Mutating a minibinder against ZipA

The target was the cell division protein ZipA, from Pseudomonadota.

Target sequence: MIETATLHVFCGKMGAGKSTFARSLAASSGAVLLSEDDLLRDLYPGGVTDLASYVTLSGRIKQALAGHICALLRHGTSVVLDFPGNTVRQRAWFRELVDSSGAKHQLHYLNVPDATCRQQLAQRRATNGGDPLQDEATFNALLAHFTSPSPEEQFSVVLHERN

Starting binder sequence: SEFTEKDGKKMLKILKKMYKAKKKGDDDKIEKLFKELYDLFKEYFSAEELAFDFQFVVKNADKMSEEEFMKYMKKVVDLIAEN

In silico complex, binder last:
């Protein structure tokens, strides 16, 4: 008998701690972790240089993995999907995975104040020697813009409020 | 719902203004132009995705003439429209 698995997906502003939370959740739940950033780095080192290359390479990863993710879920293996989920279009892909697999899901909404996001990104810059997305003007622009999930998208939202 | 050639021309206009603002060191204008970019294209792209164009400007404007920059960005935008 194959048990129903859970697909874990995420939304929240940059610096909200999505990747750290996703790793912790995968470890504690025994789920398979898939990270877009890790896949881009490992499959296409130096390949993302602009919006077009990101769209192209991200699209290839999603196309290659969608069937495998659904197969994992149908065989009873939970998946933590550390992929971008900050637009309705990005979350529509999560919806397709849920609908195709018949799995349970949770959309983890990391609702973190802008000041905390700023502090966490500053710490990441100090540790990693400068993330391309961490210059002040880029950071301010990113913090201003996020599309929160709406009821029409029909996700089972788990709200995580942080200070 | 599809990113068109007309959308690409709009994007290039904003990117050109960002290039010029970067050359002048006008960070306030760069942030305003990113907001304009996001408002026009948020149906297609997240802020994080659009930031790849923005970061390209920030990192490369001092290294490229306007002609070189616009030629490169036209290729980027045309590839987006093909997808």
């Amino acid at each position: 008998m194959i048990e129903t698995a859970t697909l874990h997906v995420f939304c929240g502003k940059m610096g909200a701690g999505k990747s750290t939370f996703a790793r912790s959740l995968a470890a504690s739940s025994g789920a398979v972790l898939l990270s877009e950033d890790d896949l881009l780095r490992d499959l296409y080192p130096g390949g993302v240089t602009d919006l077009a290359s990101y769209v192209t390479l991200s699209g290839r990863i999603k196309q290659a993995l969608a069937g495998h993710i659904c197969a994992l879920l149908r065989h009873g293996t939970s998946v933590v999907l550390d992929f971008p989920g900050n637009t309705v279009r990005q979350r529509a892909w999560f919806r397709e995975l849920v609908d195709s697999s018949g799995a349970k899901h949770q959309l983890h909404y990391l609702n973190v104040p802008d000041a905390t996001c700023r502090q966490q990104l500053a710490q990441r810059r100090a540790t990693n020697g400068g993330d391309p997305l961490q210059d002040e003007a880029t950071f301010n622009a990113l913090l201003a813009h996020f599309t929160s999930p709406s009821p029409e998208e029909q996700f089972s939202v788990v709200l995580h409020e942080r200070n | 719902s599809e990113f068109t050639e007309k959308d690409g021309k709009k994007m290039l206009k904003i990117l050109k203004k960002m290039y010029k603002a970067k050359k002048k060191g006008d960070d306030d204008k760069i942030e305003k132009l990113f907001k304009e970019l996001y408002d026009l294209f948020k149906e297609y792209f997240s802020a994080e995705e659009l930031a790849f164009d923005f970061q390209f400007v920030v990192k490369n404007a001092d290294k490229m003439s306007e002609e070189e920059f616009m030629k490169y960005m036209k290729k980027v935008v045309d590839l987006i429209a093909e997808n």

Every structure and outcome here reflects how a computational model saw the interface, and none was measured in a laboratory.

The first mutant changed the binder's Ala47 to Asn and Tyr72 to Gln, and it scored far below the starting design. Ala47, in helix 3, had rested against the target's Leu142, while Tyr72, in helix 4, had packed against and hydrogen-bonded to the target's Asp50. The mutant could not be placed reliably. Asparagine may suit a leucine neighbour poorly, and glutamine may lack the reach of tyrosine.

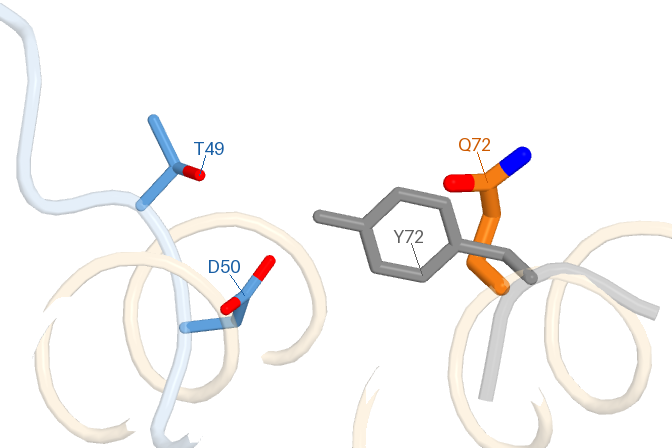
Tyr72 to Gln is overlaid on the earlier pose near the target's Thr49 and Asp50, with the old side chain gray, the new one orange and target residues blue. In every panel, a dashed line is a polar contact in that particular model; the text follows the consensus of the predictions, so the two can differ.

Gln55 to Trp with Ile80 to Val was predicted to impair binding severely. Gln55, in helix 3, had lain against the target's Pro132 and Leu133, and Ile80, in helix 4, against its Leu51 and Ala52. No dependable binding arrangement emerged. Perhaps tryptophan crowded one site, or the shorter valine left the other underfilled.

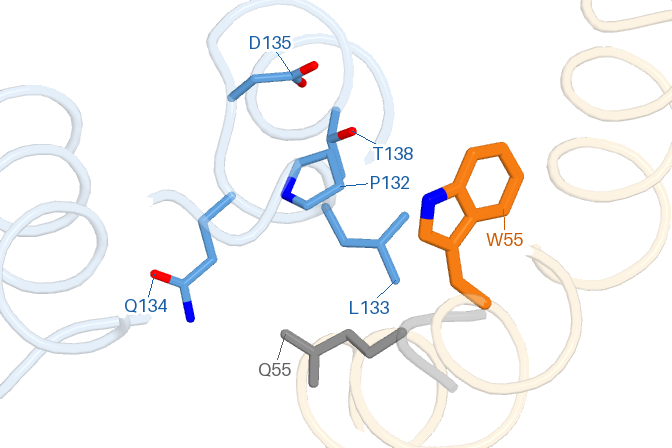
Gln55 to Trp is shown beside the target's Pro132, Leu133 and Asp135.

Next came Glu48 to Leu and Phe52 to Leu, both in helix 3, and the pair scored far below the running best, still the starting design. Glu48 had hydrogen-bonded to the target's Asn86 and touched its Leu142. Phe52 had sat among the target's Val48, Asp50, Leu51 and Tyr54. With the mutant's position uncertain, either the lost carboxylate or the lost ring could have been responsible.

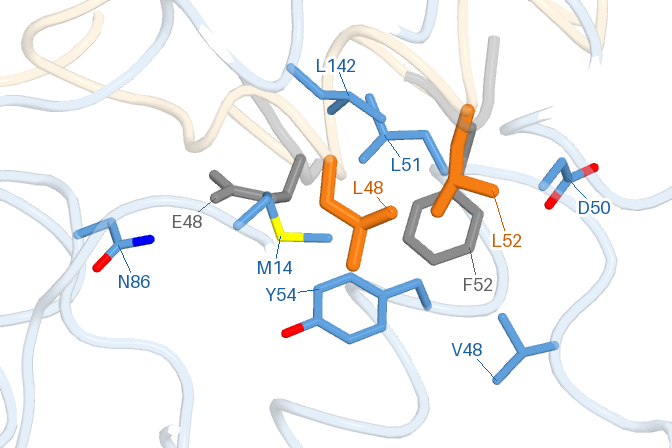
Phe52 to Leu and Glu48 to Leu appear with target residues including Leu51, Tyr54, Asn86 and Leu142.

Changing Glu31 to Ala and Ser46 to Asp left predicted binding essentially unchanged. In helix 2, Glu31 had leaned on the target's Ala137, whereas alanine only grazed its Thr138 and Leu142. The loop residue Ser46 had brushed the target's Thr87 and Gln90; aspartate packed against its Asn86 and hydrogen-bonded to Gln90. The binder's Tyr38 also gained a hydrogen bond to the target's Phe146 backbone. Gains and losses may have cancelled, and neither mutation was kept.

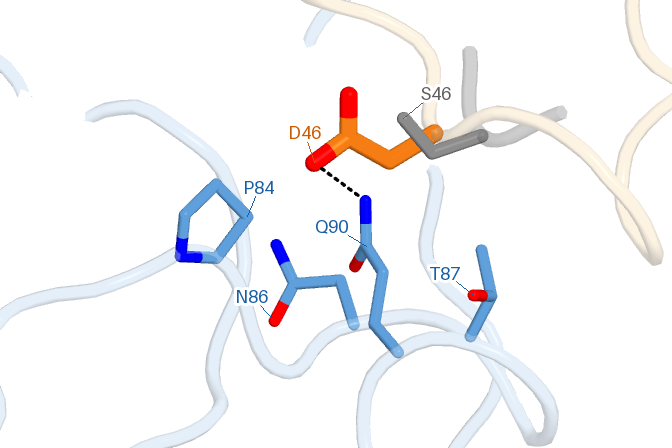
Ser46 to Asp is shown near the target's Asn86, Thr87 and Gln90.

A mutant carrying Glu48 to Gln and Gln55 to Tyr scored far below the running best. The original residues had met the target at Asn86 and Leu142, and at Pro132 and Leu133, respectively, but their replacements could not be located with confidence. Glutamine keeps glutamate's shape, so the lost charge was one suspect and tyrosine's bulk another.

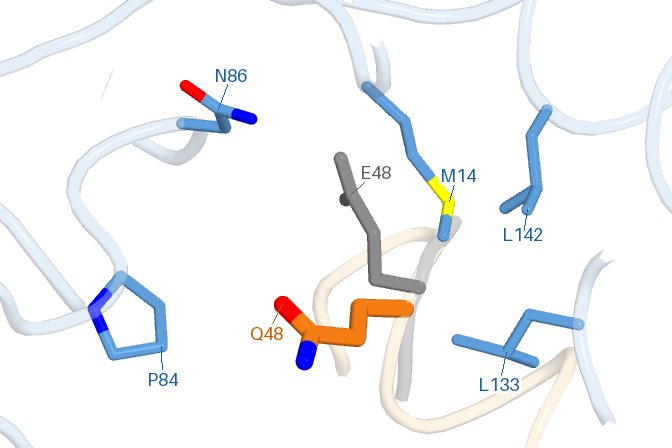
Glu48 to Gln is superimposed on the earlier pose near the target's Met14, Asn86 and Leu142.

Tyr38 to His together with Ile80 to Met was predicted to impair binding greatly. Tyr38, in helix 2, had rested on the target's His145, and Ile80 on its Leu51 and Ala52. The mutant complex was too uncertain to read, although a smaller ring or a more flexible chain might have loosened those contacts.

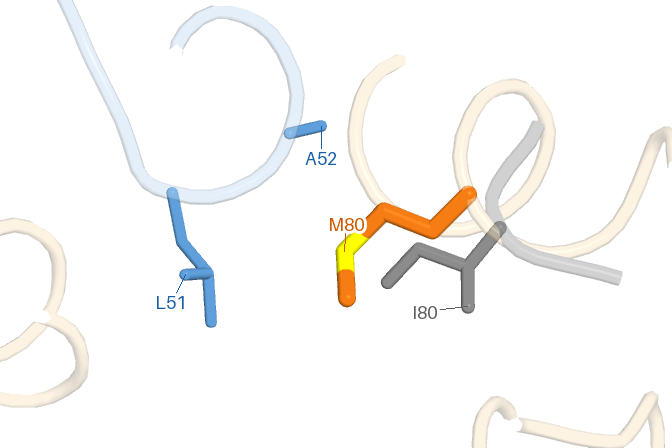
Ile80 to Met appears beside the target's Leu51 and Ala52.

With Gln55 to His and Tyr72 to Gln, the design scored below the running best. Neither new residue held a steady contact: position 55 let go of the target's Pro132 and Leu133, and position 72 lost both its packing and its hydrogen bond with the target's Asp50. Weakening the hold on these separate target loops plausibly explains the decline.

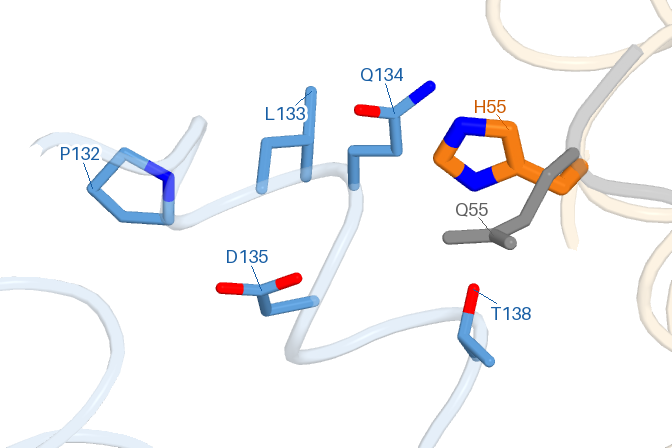
Gln55 to His is shown with the target's Pro132, Leu133 and nearby residues.

Glu31 to Ile and Leu50 to Ala produced a mutant that scored far below the running best. Glu31 had touched the target's Ala137, while the binder's Leu50, in helix 3, had only skimmed the target's Leu51. No reliable placement was found, and such modest contacts do not explain so large a drop.

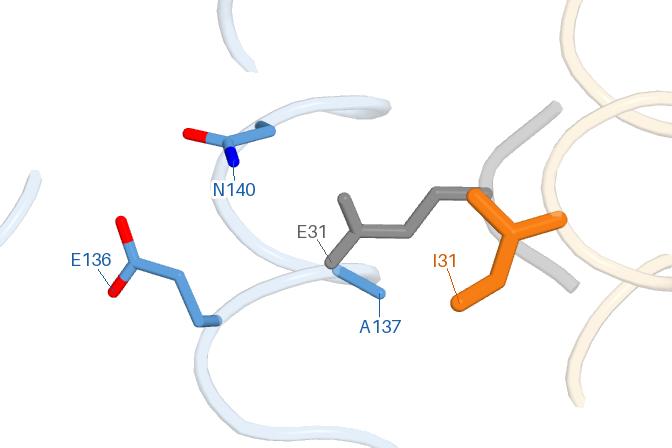
Glu31 to Ile appears near the target's Glu136, Ala137 and Asn140.

Lys16 to Glu with Phe52 to Leu was predicted to improve binding, and this mutant became the running best. Position 16, in helix 1, had no lasting target contact before or after. Leu52 kept phenylalanine's neighbours on the target, Val48, Asp50, Leu51 and Tyr54, so a ring seemed unnecessary there. The binder's Asp53 gained a hydrogen bond to the target's Leu51 backbone and its Val58 reached the target's Pro132, while its Leu79 eased away from the target's Ala52. The smaller leucine may have let helix 3 settle, though neither mutation was tested alone. In hindsight, Glu48 to Leu looked the likelier problem in the earlier double-leucine mutant.

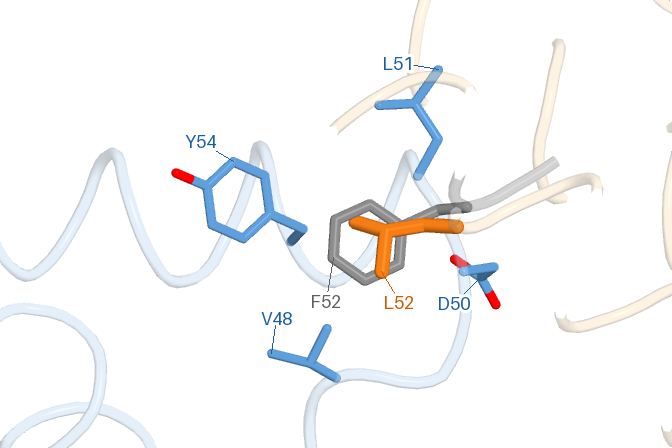
Phe52 to Leu is shown among the target's Val48, Asp50, Leu51 and Tyr54.

On this new background, Leu50 to Pro and Asp53 to Leu scored far below the running best. Both helix 3 residues had met the target's Leu51, Leu50 lightly and Asp53 through packing and the backbone hydrogen bond. The mutant had no trustworthy placement. Proline can distort a helix and a leucine side chain cannot hydrogen-bond, so either could have done harm.

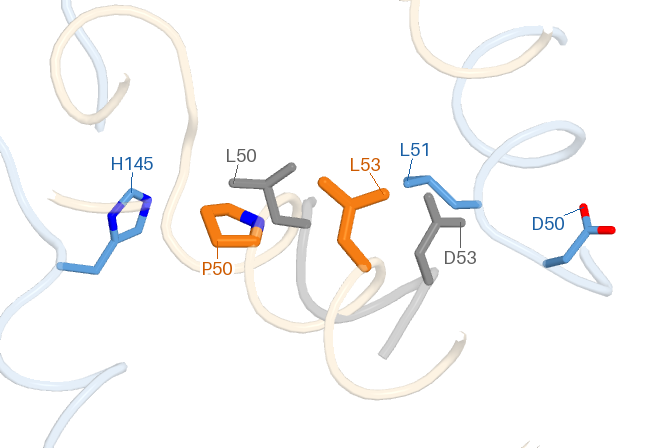
Asp53 to Leu and Leu50 to Pro appear with the target's Asp50, Leu51 and His145.

Mutating Asp53 to Ala and Leu79 to Glu was predicted to impair binding sharply. Alanine removed a negative charge close to the target's Asp50, but gave up the hydrogen bond and most of the packing with its Leu51. Position 79, in helix 4, only grazed the target's Ala52 either way. Some contacts formed elsewhere, but the binder's Glu48, Glu49 and Leu52 lost contacts with the target's Met14, Gln90 and Val48, respectively. Any relief from repulsion was apparently outweighed.

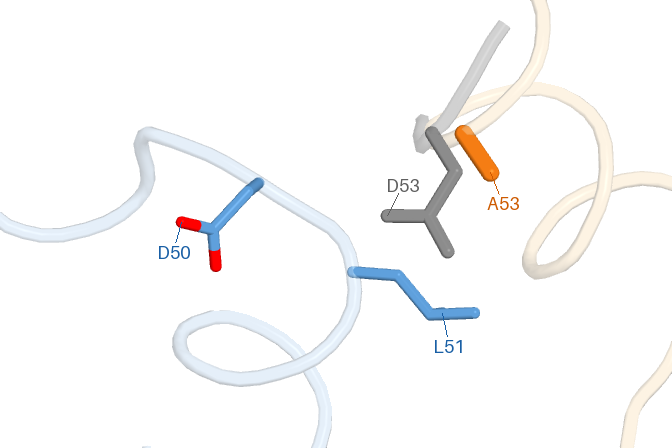
Asp53 to Ala is shown beside the target's Asp50 and Leu51.

Asp53 to Asn combined with Phe54 to Arg scored above the running best, and both were carried forward. Asn53 kept the packing and backbone hydrogen bond with the target's Leu51 without putting a like charge beside its Asp50. Next along helix 3, Phe54 had simply rested on the target's Thr138. Arginine retained that contact, added a hydrogen bond to it and formed a salt bridge with the target's Asp135. The binder's Tyr72 also gained a hydrogen bond to the target's Thr49 and packing against its Asp50. Both mutations seem to suit an acidic surface, so the credit cannot be divided.

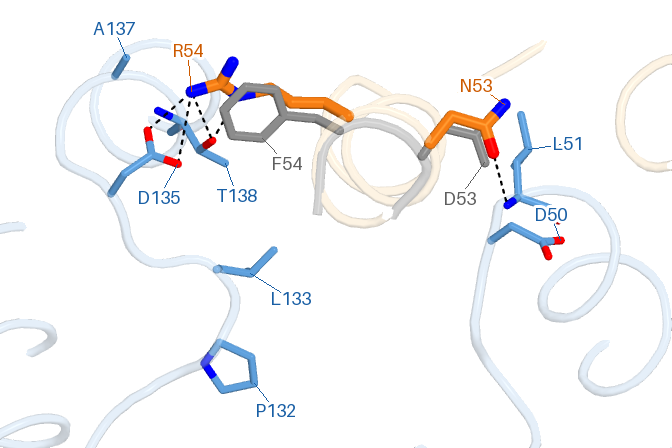
Phe54 to Arg and Asp53 to Asn appear with target residues including Asp50, Leu51, Asp135 and Thr138.

Glu48 to Asn and Leu50 to Phe were together predicted to impair binding heavily. Glu48 had still engaged the target's Asn86 and Leu142, and Leu50 had just brushed its Leu51. The new contacts could not be assigned. Asparagine is shorter than glutamate and uncharged, and phenylalanine may have been too large for its place.

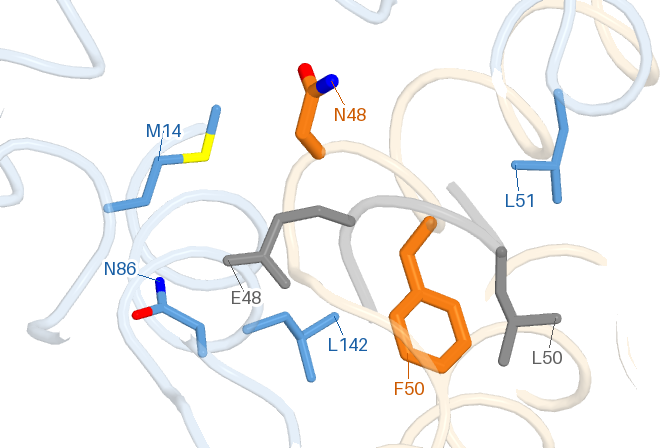
Glu48 to Asn and Leu50 to Phe are shown with the target's Met14, Leu51, Asn86 and Leu142.

The pairing of Glu49 to Val with Gln55 to Trp scored far below the running best. Glu49, in helix 3, had lain along the target's Leu51 and Tyr54, and Gln55 against its Leu133. As with the earlier Trp55 mutant, no convincing complex formed. That fits crowding at position 55, although valine is also a poorer helix former than glutamate.

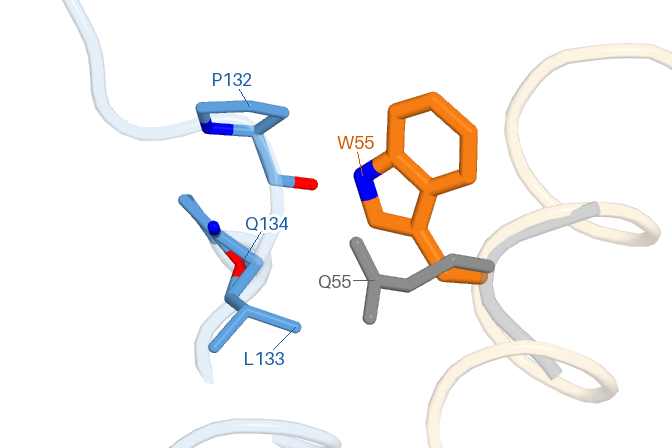
Gln55 to Trp is overlaid on the earlier pose beside the target's Pro132, Leu133 and Gln134.

For Glu48 to Leu with Leu52 to Glu, the prediction was greatly impaired binding. The mutations removed the group that had hydrogen-bonded to the target's Asn86 and put a negative charge where leucine had nestled among its Val48, Asp50, Leu51 and Tyr54. The resulting structure was uncertain, but burying a carboxylate beside an aspartate would probably be costly.

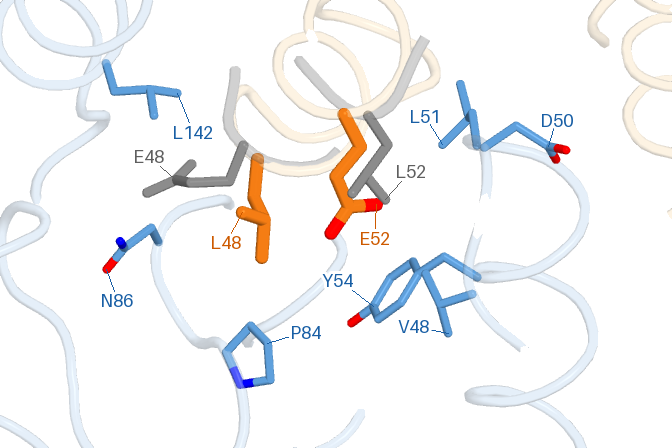
Leu52 to Glu and Glu48 to Leu are superimposed on the earlier pose near the target's Asp50, Leu51, Tyr54 and Asn86.

Tyr38 to Glu and Glu49 to Lys gave a mutant that scored far below the running best. Tyr38 had covered the target's His145, and Glu49 had met its Leu51 and Tyr54. Without a reliable model of the complex, the loss of the ring and the reversal of charge both remained possible causes.

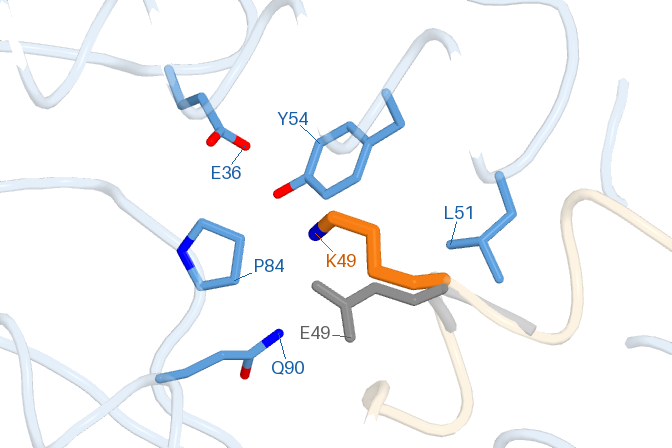
Glu49 to Lys is laid onto the earlier pose near the target's Leu51, Tyr54 and Gln90.

Changing Tyr44 to Gln and Val76 to Ala was predicted to improve binding, giving a new running best. Tyr44, in helix 2, had made a backbone hydrogen bond with the target's Arg89, which glutamine only grazed. Val76, in helix 4, had packed against the target's Asp50 and Ala52, which alanine scarcely reached. Those lighter contacts do not explain the gain, but the binder may have reseated: its Met11, Glu48 and Phe56 picked up the target's Leu51, Met14 and Asp50, respectively. Meanwhile, its Leu79 lost packing with the target's Ala52, and Glu48 lost its hydrogen bond to the target's Asn86, suggesting that bond was dispensable.

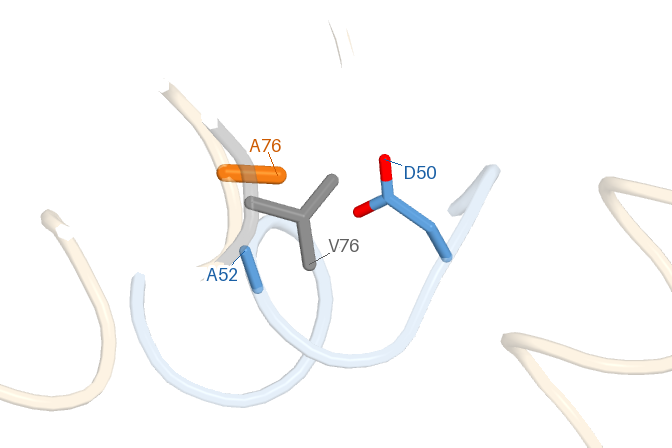
Val76 to Ala appears beside the target's Asp50 and Ala52.

Asn53 to Leu with Arg54 to Phe scored far below the running best. Leu53 still touched the target's Leu51 but lost the hydrogen bond to its backbone. Arg54 had bonded to the target's Pro132 backbone and paired with its Asp135, whereas phenylalanine merely rested on its Thr138. The binder shifted, gaining some contacts while its Met11 and Leu52 left the target's Leu51 and Val48, respectively. Nonpolar packing apparently could not replace the polar interactions.

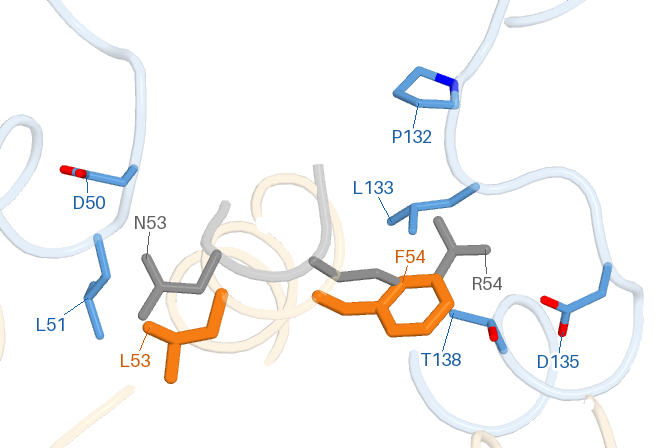
Arg54 to Phe and Asn53 to Leu are shown with target residues including Leu51, Pro132, Asp135 and Thr138.

The overall best design therefore carried Lys16 to Glu, Tyr44 to Gln, Phe52 to Leu, Asp53 to Asn, Phe54 to Arg and Val76 to Ala. It scored far above the start, and its interface was predicted with confidence.

Final binder sequence: SEFTEKDGKKMLKILEKMYKAKKKGDDDKIEKLFKELYDLFKEQFSAEELALNRQFVVKNADKMSEEEFMKYMKKAVDLIAEN

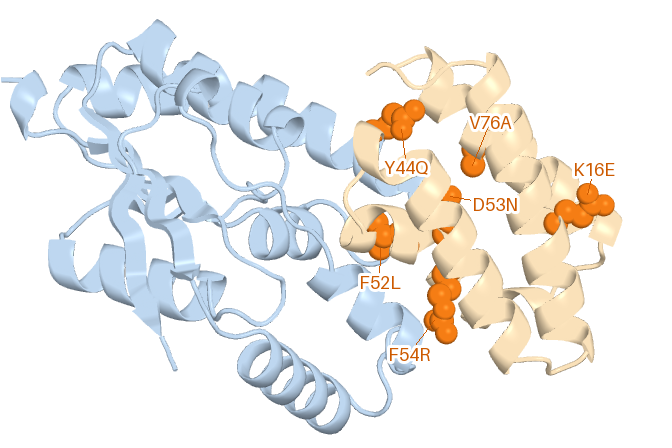
The whole final complex is shown with the target pale blue, the binder pale orange and the side chains that differ from the start as orange spheres.

So what did this target want? The predictions favored an interface centred on the binder's helix 3: a nonpolar leucine at 52 for the patch around the target's Leu51 and Tyr54, a neutral hydrogen-bonding asparagine at 53 for that leucine's backbone, and a positive arginine at 54 for the target's Asp135. Around these, they favored keeping the binder's Tyr72 on the target's Thr49 and Asp50, Tyr38 on its His145, and Ile80 on its Leu51 and Ala52, with room for smaller side chains at binder positions 44 and 76.

The predictions also favored retaining the binder's Glu48, Glu49 and Gln55, since every mutant that altered one scored lower. They argued against a bulky ring at binder position 55, a negative charge at 52, proline at 50 and nonpolar replacements at 53 and 54. Because the mutations always came in pairs, each of these single-position preferences remains an inference.